Q: The target is cytidine deaminase from Actinomycetes: MPDVDWNMLRGNATQAAAGAYVPYSRFAVGAAALVDDGRVVTGCNVENVSYGLTLCAECAVVCALHSTGGGRLLALACVDGHGSVLMPCGRCRQVLLEHGGSELLIDHPVRPRRLGDLLPDAFGLDDLPRERR

The starting minibinder is: GEMEKVYRLARKFFNEDPENEEFKENYNDSISDIEKESKSLEEALFRVVILMENFISYGFMDKEQAEKILEELEKEGISAEKARKMMRRGFGIF

Predicted starting complex, target first:
């Protein structure tokens, strides 16, 4: 895996967070991701009066991935409105898994993490029916 | 008033948990913005709920903390019925 320019991704994510639509909570989140063809795609959260319809920044990144040509995500950074690094929210980890796989690198204050390591409880896998013992 | 109780209880139960220390500033800033901007109890409750859902999504607050805030509001005479109704339509936490 080539070295990821995390400062560049954080900068793009911070810029994206400035566009967030958060009139209710005032909690802005921005995200930026490196695509396997070299693109950088970004997104910000968009709140809705019905919270279940709120669009997170990470989901906006996935939308941008496909609307600009498709491919796979290699690395992702999320930041709050102050530019501080956030880990992706729980539901978005499942969405990101489908578009970047378990090897997708996630920004972290200490060192990058594999997305697969952030899903040790097999969040999506444990949703599948299985025989109860 | 009633709106002041909403902000006090929302701050109290988030801020007293030492595991929330890293994100207390962000949470309290959001509550302060909601407090400055909201013009009705219904609006204040709605916006605090949206903030809590964001924080639950990122793991900074759990569902039990949010439920406790609603329960404490009811103990102080503030109906949480509309807040729960809004949450049921959009949330998986109640």

How does it sit on the target?

A: The structures and outcomes here are computed, not measured, so every binding effect is a prediction. The binder's third helix lies across target Tyr24, Phe27 and Tyr51, while its second helix meets target Ser25, Arg26 and Asp80. Its fifth helix touches target Tyr51 and Gly52. Each trial makes substitutions in the reference, the best binder so far, and is compared with it.

Q: Take asparagine 54 to methionine, in the third helix. Asn54 rests against target Phe27 and hydrogen-bonds to target Glu47. True or false: predicted binding is weaker than the reference's.

A: False; it is roughly equal, and the reference stays. Met54 keeps the Phe27 contact without the hydrogen bond, so that bond seems dispensable.

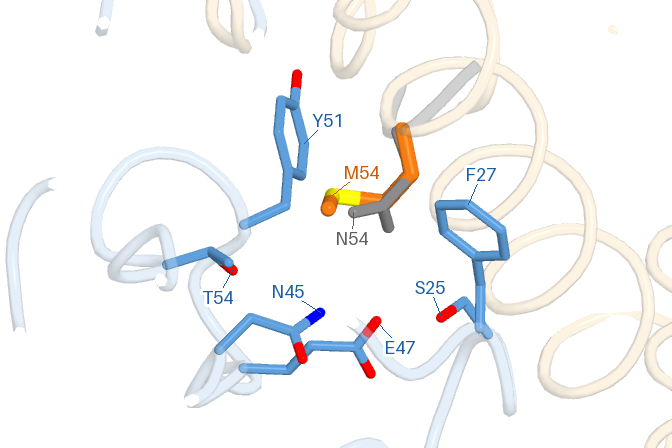
Asparagine 54 to methionine, with the old side chain gray, the new one orange, and target residues including Phe27 and Glu47 blue. In every panel, a dashed line is a polar contact in that particular model; only those that persist from model to model count as bonds in the text.

Q: Nearby, binder Ser57 hydrogen-bonds to target Tyr51 and, backbone to backbone, to target Gly90. Up, down, or flat: modelled binding after serine 57 to proline?

A: Down, and the binder's placement becomes uncertain. Proline lacks both a hydroxyl and a backbone amide hydrogen, and probably distorts the helix.

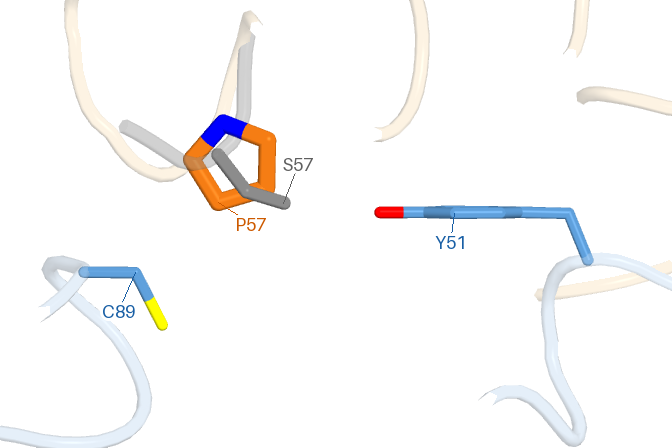
Serine 57 to proline, beside target Tyr51 and Cys89.

Q: In the same helix, Arg47 hydrogen-bonds to the backbone of target Pro23 and Tyr24 and lies against Tyr24, near target Arg26. Binder Glu53 touches target Tyr51. Does arginine 47 to methionine with glutamate 53 to methionine impair predicted binding?

A: Yes, severely, and no reliable pose emerges. Losing arginine's hydrogen bonds could explain it, but this trial cannot separate the substitutions.

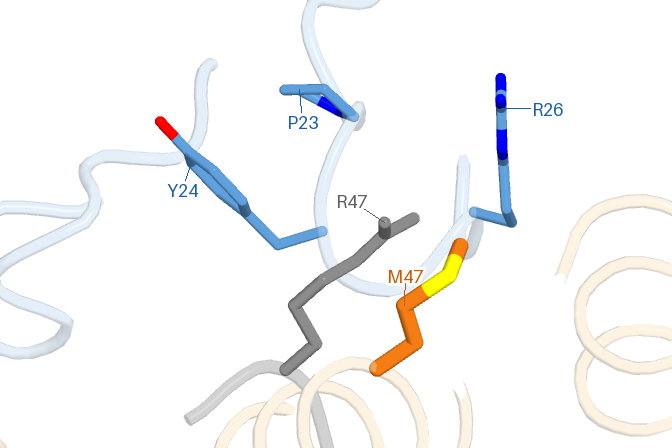
Arginine 47 to methionine, with target Pro23, Tyr24 and Arg26.

Q: In what direction, if any, would arginine 47 to phenylalanine alone, at that same target loop, move computed binding?

A: Sharply downward, with the pose unresolved. A ring might pack against target Tyr24, but cannot replace the hydrogen bonds.

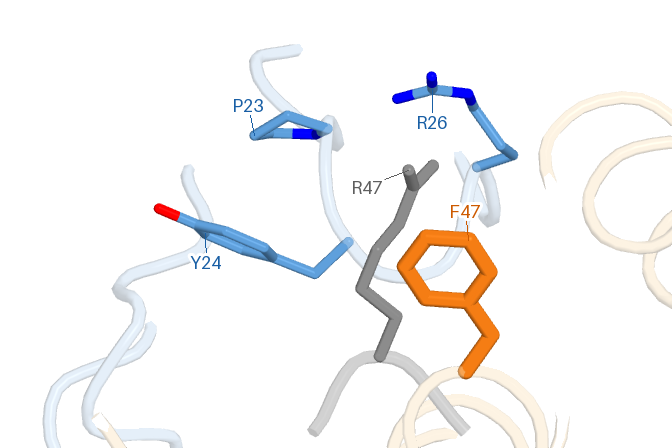
Arginine 47 to phenylalanine, with target Pro23, Tyr24 and Arg26.

Q: Also in the third helix, Phe46 contacts target Tyr24 and Val49, and Phe55 contacts target Phe27. Would phenylalanine 46 to valine with phenylalanine 55 to histidine be expected to mature affinity?

A: No, predicted affinity erodes. His55 still meets Phe27, but Val46 only grazes Val49, and binder Ile50 loses target Tyr51. Lost packing seems to outweigh new hydrogen bonds to target His82 and the Arg26 backbone, though neither substitution is isolated.

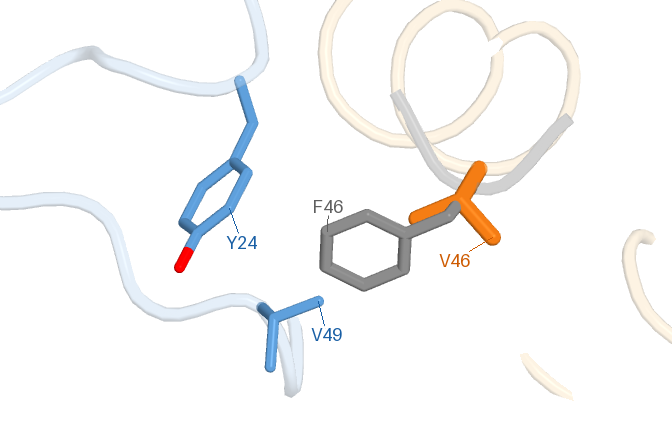
Phenylalanine 46 to valine, beside target Tyr24 and Val49.

Q: Arginine 47 to isoleucine again replaces the partner of target Pro23 and Tyr24. True or false: the variant is predicted to bind less tightly.

A: True, far less tightly, and it cannot be placed reliably. A branched hydrocarbon apparently suits that polar backbone no better than a ring.

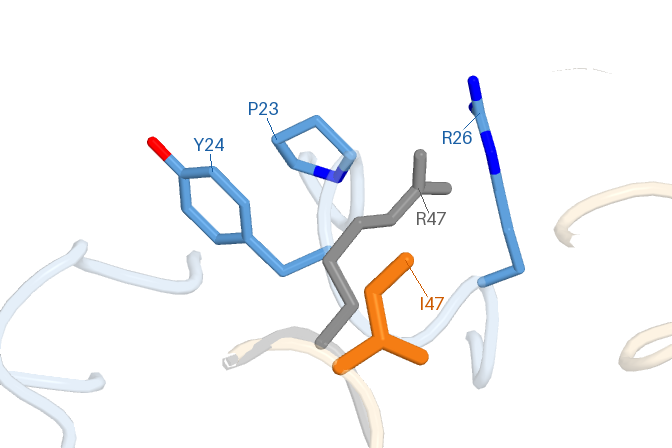
Arginine 47 to isoleucine, overlaid on the reference pose, with target Pro23, Tyr24 and Arg26.

Q: Binder Glu37, in the second helix, forms a salt bridge with target Arg26; binder Leu51, in the third, touches target Ser25. Up, down, or flat: predicted binding after glutamate 37 to aspartate with leucine 51 to glutamate?

A: Far down, with no dependable pose. Aspartate may be too short for the bridge, or the new glutamate may bury a charge.

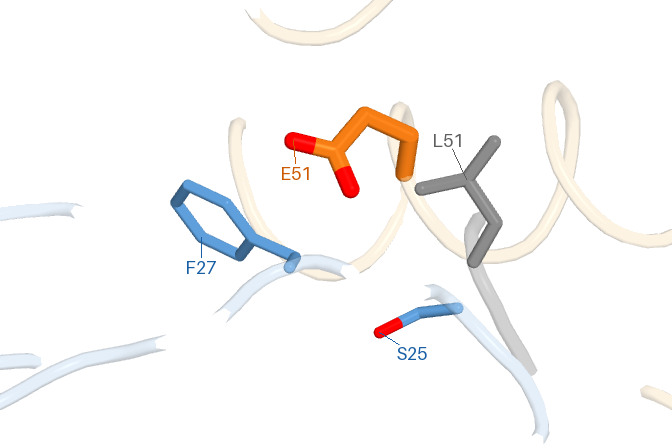
Leucine 51 to glutamate, near target Ser25 and Phe27.

Q: Does glutamate 37 to tyrosine, changing only that partner of target Arg26, impair modelled binding?

A: Yes, greatly, and the binder's position is unclear. Neutral tyrosine cannot form the salt bridge, which is the likely cause.

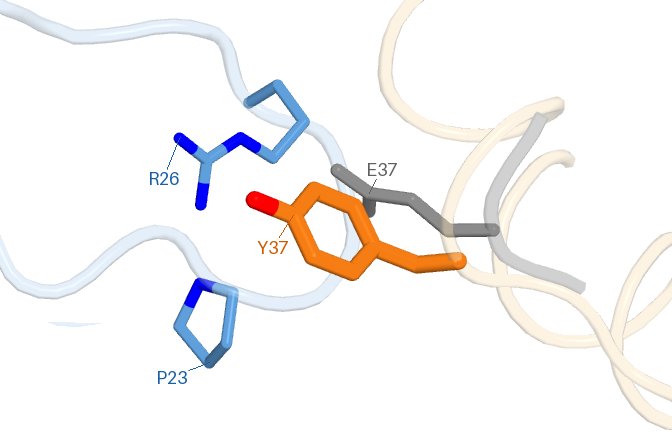
Glutamate 37 to tyrosine, near target Pro23 and Arg26.

Q: Binder Arg47 holds the target's Pro23 loop, while Phe91, in the fifth helix, leans on target Tyr51. Which way, if any, would arginine 47 to glutamate with phenylalanine 91 to tyrosine move predicted binding?

A: Steeply downward, leaving no trustworthy contacts. Earlier trials make position 47 the suspect; the tyrosine's effect is unknown.

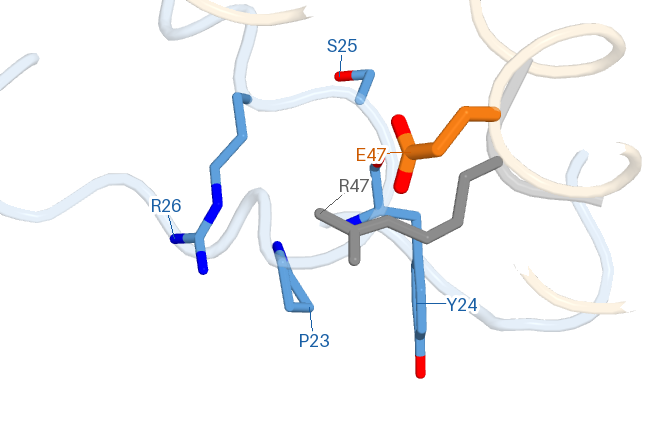
Arginine 47 to glutamate, overlaid on the reference pose, with target Pro23 through Arg26.

Q: Would glutamate 37 to histidine, opposite target Arg26, count as affinity-maturing?

A: No, computed affinity falls heavily, and the pose is uncertain. Histidine can hydrogen-bond, so polarity without negative charge appears insufficient.

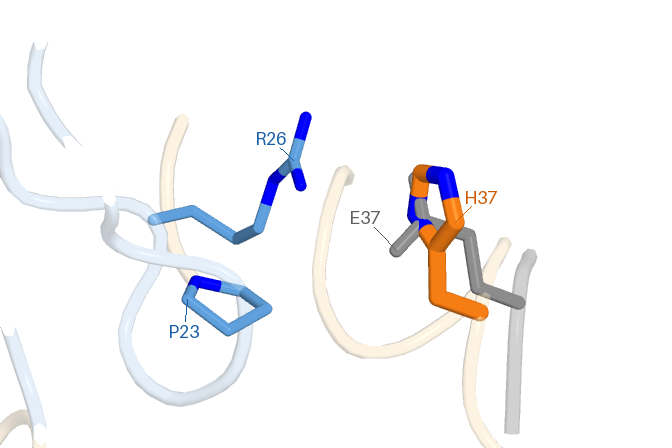
Glutamate 37 to histidine, near target Pro23 and Arg26.

Q: Now take arginine 47 to glutamate alone, facing target Pro23 and Tyr24. True or false: modelled binding weakens.

A: True, by a wide margin, with no settled pose, so the starting design remains the reference. Glutamate might attract target Arg26, but cannot donate hydrogen bonds to backbone carbonyls, a shortcoming of every replacement tried here.

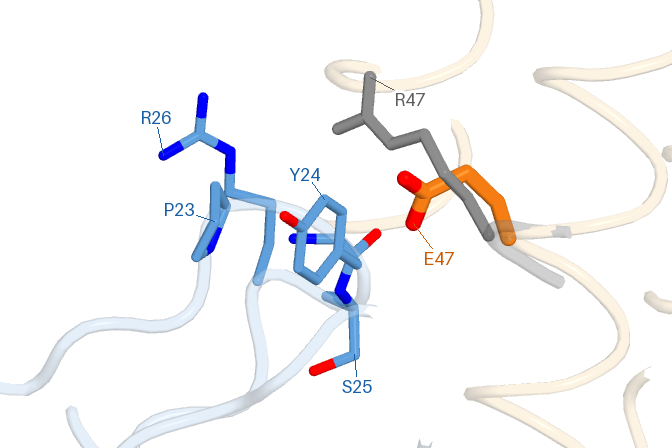
Arginine 47 to glutamate alone, overlaid on the reference pose, with target Pro23 through Arg26.

Q: Binder Gly90, in the fifth helix, makes a backbone-to-backbone hydrogen bond with target Gly52. Up, down, or flat: predicted binding after glycine 90 to glutamate?

A: Up, and this becomes the reference. Glu90 hydrogen-bonds to the Gly52 backbone and lies against target Tyr51, although binder Phe23 loses target Leu86. The added packing probably helps, and glutamate may also steady the helix.

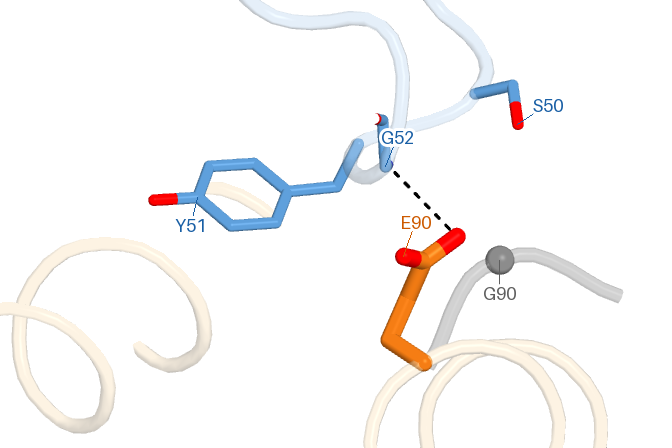
Glycine 90 to glutamate, with the old binder overlaid on the new pose, beside target Ser50, Tyr51 and Gly52.

Q: Binder Asn26, in the second helix, hydrogen-bonds to target Asp80, and binder Glu53 touches target Tyr51. Does asparagine 26 to serine with glutamate 53 to methionine impair computed binding?

A: No, it improves, and both substitutions join the reference. Ser26 only brushes target Phe27, Asp80 and His82. Met53 packs against Tyr51 and hydrogen-bonds to it through its own backbone. Binder Ser30 gains a bond to the target Arg26 backbone, and binder Leu51 reaches Phe27. Methionine may suit the aromatic ring better than a charge does, but credit belongs to the pair.

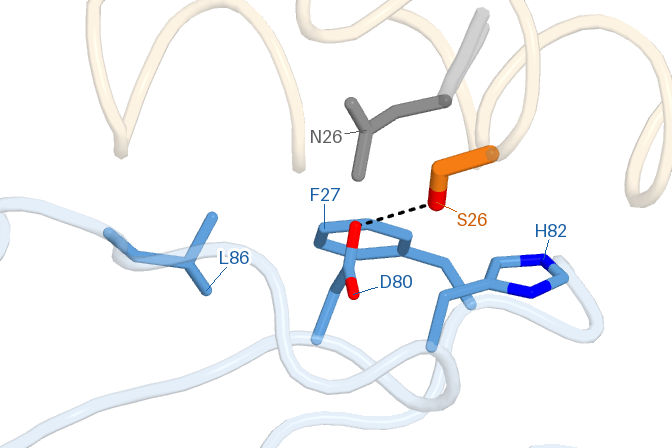
Asparagine 26 to serine, among target Phe27, Asp80, His82 and Leu86.

Q: Binder Glu37 pairs with target Arg26, and Arg89, in the fifth helix, hydrogen-bonds to target Ser50. In what direction, if any, would glutamate 37 to arginine with arginine 89 to isoleucine move predicted binding?

A: Far downward. Arg37 puts a positive charge against Arg26, Ile89 makes no lasting contact, and binder Arg47 loses its bond to target Tyr24. Repulsion plausibly contributes, though the effects are not separated.

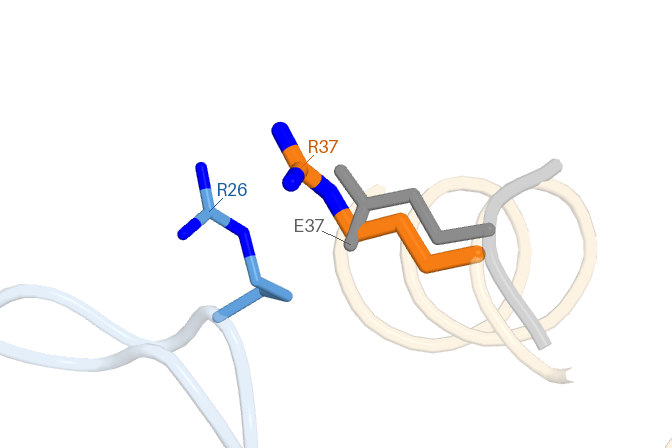
Glutamate 37 to arginine, beside target Arg26.

Q: Phe60, in a binder loop, rests on target Leu86. Would phenylalanine 60 to leucine be expected to mature affinity?

A: Yes, predicted affinity rises, making this the reference. Leu60 keeps that contact, and binder Phe23 gains one with target Ser84. The smaller side chain may let this patch fit more closely.

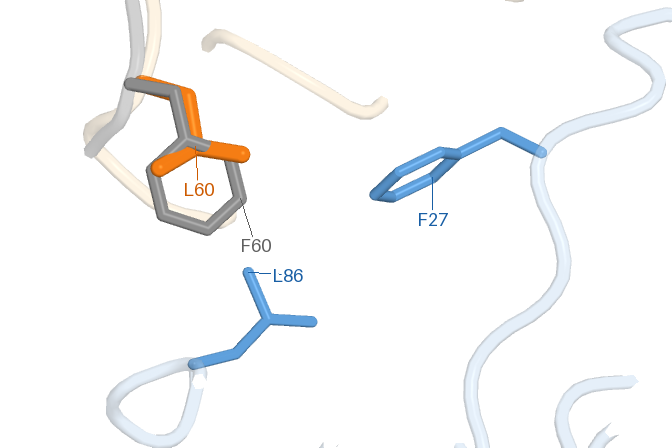
Phenylalanine 60 to leucine, near target Phe27 and Leu86.

Q: Binder Phe23, also in a loop, now touches target Asp80, Ser84 and Leu86. True or false: phenylalanine 23 to tyrosine weakens modelled binding.

A: False; it is about equal, so the reference stands. Tyr23 contacts target Ser84, Val85 and Leu86 and hydrogen-bonds to the Val85 backbone. Binder Arg89 loses its bond to target Ser50, perhaps offsetting that gain.

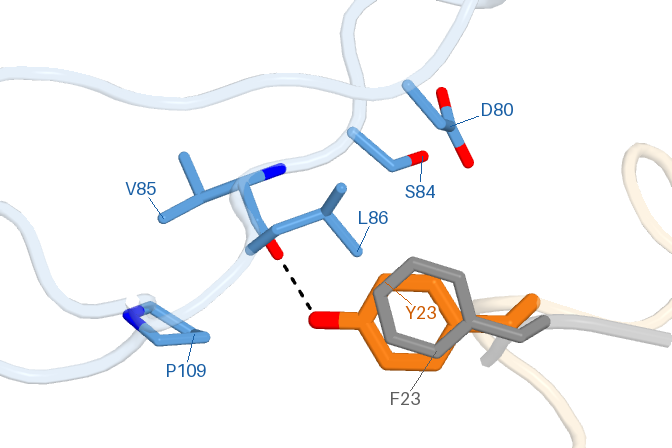
Phenylalanine 23 to tyrosine, among target Asp80, Ser84, Val85 and Leu86.

Q: Binder Asn54 now touches target Phe27 and Tyr51 while bonding to target Glu47. Up, down, or flat: predicted binding after asparagine 54 to methionine together with phenylalanine 23 to tyrosine?

A: Flat, and neither is kept. Tyr23 repeats its contacts and Met54 meets both rings, but the bonds to target Glu47 and Ser50 disappear. Gains and losses may cancel.

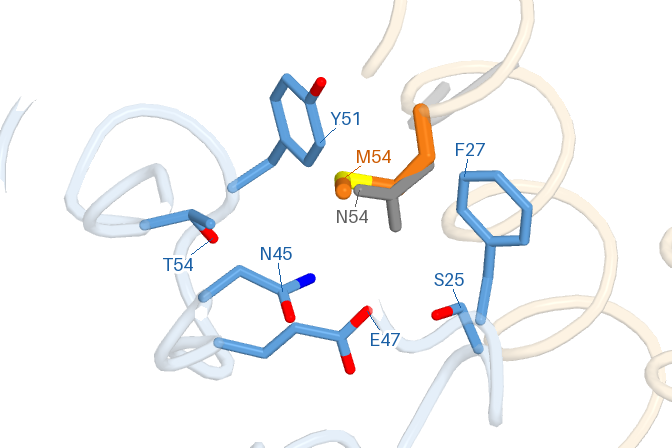
Asparagine 54 to methionine in the paired variant, near target Phe27, Glu47 and Tyr51.

Q: Does asparagine 54 to methionine alone, starting from those same contacts, impair this reference's computed binding?

A: No, it is left about the same, and the reference stays. Met54 packs against target Phe27, Glu47 and Tyr51, possibly compensating for the lost hydrogen bonds to Glu47 and between binder Arg89 and target Ser50.

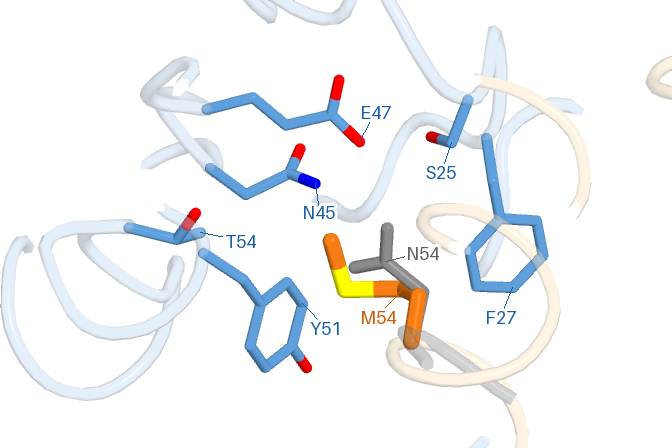
Asparagine 54 to methionine alone, near target Phe27, Glu47 and Tyr51.

Q: Which design is best overall?

A: This one: GEMEKVYRLARKFFNEDPENEEFKESYNDSISDIEKESKSLEEALFRVVILMMNFISYGLMDKEQAEKILEELEKEGISAEKARKMMRREFGIF

It carries glycine 90 to glutamate, asparagine 26 to serine, glutamate 53 to methionine and phenylalanine 60 to leucine. It is predicted to bind far better than the start, with a confidently modelled interface in which Ser26 hydrogen-bonds to target Asp80.

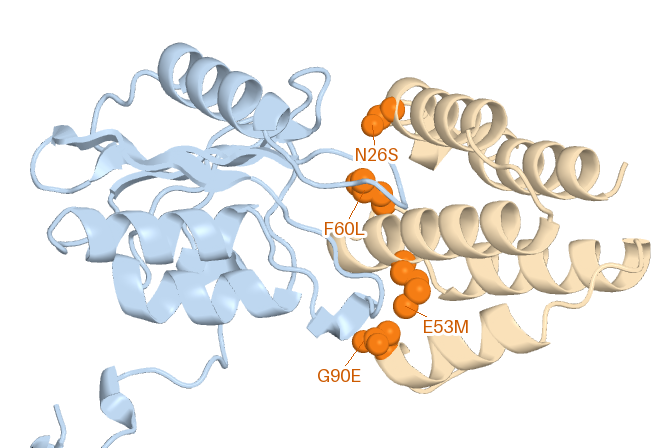
The final complex, with the target pale blue, the binder pale orange, and side chains that differ from the start as orange spheres.

Q: What does this target want from a binder?

A: Above all, the predictions favor two binder anchors on the target loop from Pro23 to Arg26: Arg47 donating hydrogen bonds to its backbone, and Glu37 pairing with its arginine. Every variant replacing either fares far worse.

Around target Tyr51, they favor side chains long enough to pack on the ring: binder Glu90, and Met53 when accompanied by Ser26. Against target Leu86, they prefer leucine to phenylalanine at binder position 60. Binder position 54 accepts asparagine or methionine, and 23 phenylalanine or tyrosine. Binder Tyr58 packs broadly and hydrogen-bonds to target Glu58, though no trial tests it.

They argue against proline at binder position 57 and, less certainly because the substitutions come in pairs, against shrinking binder Phe46 or making Leu51 or Phe55 polar.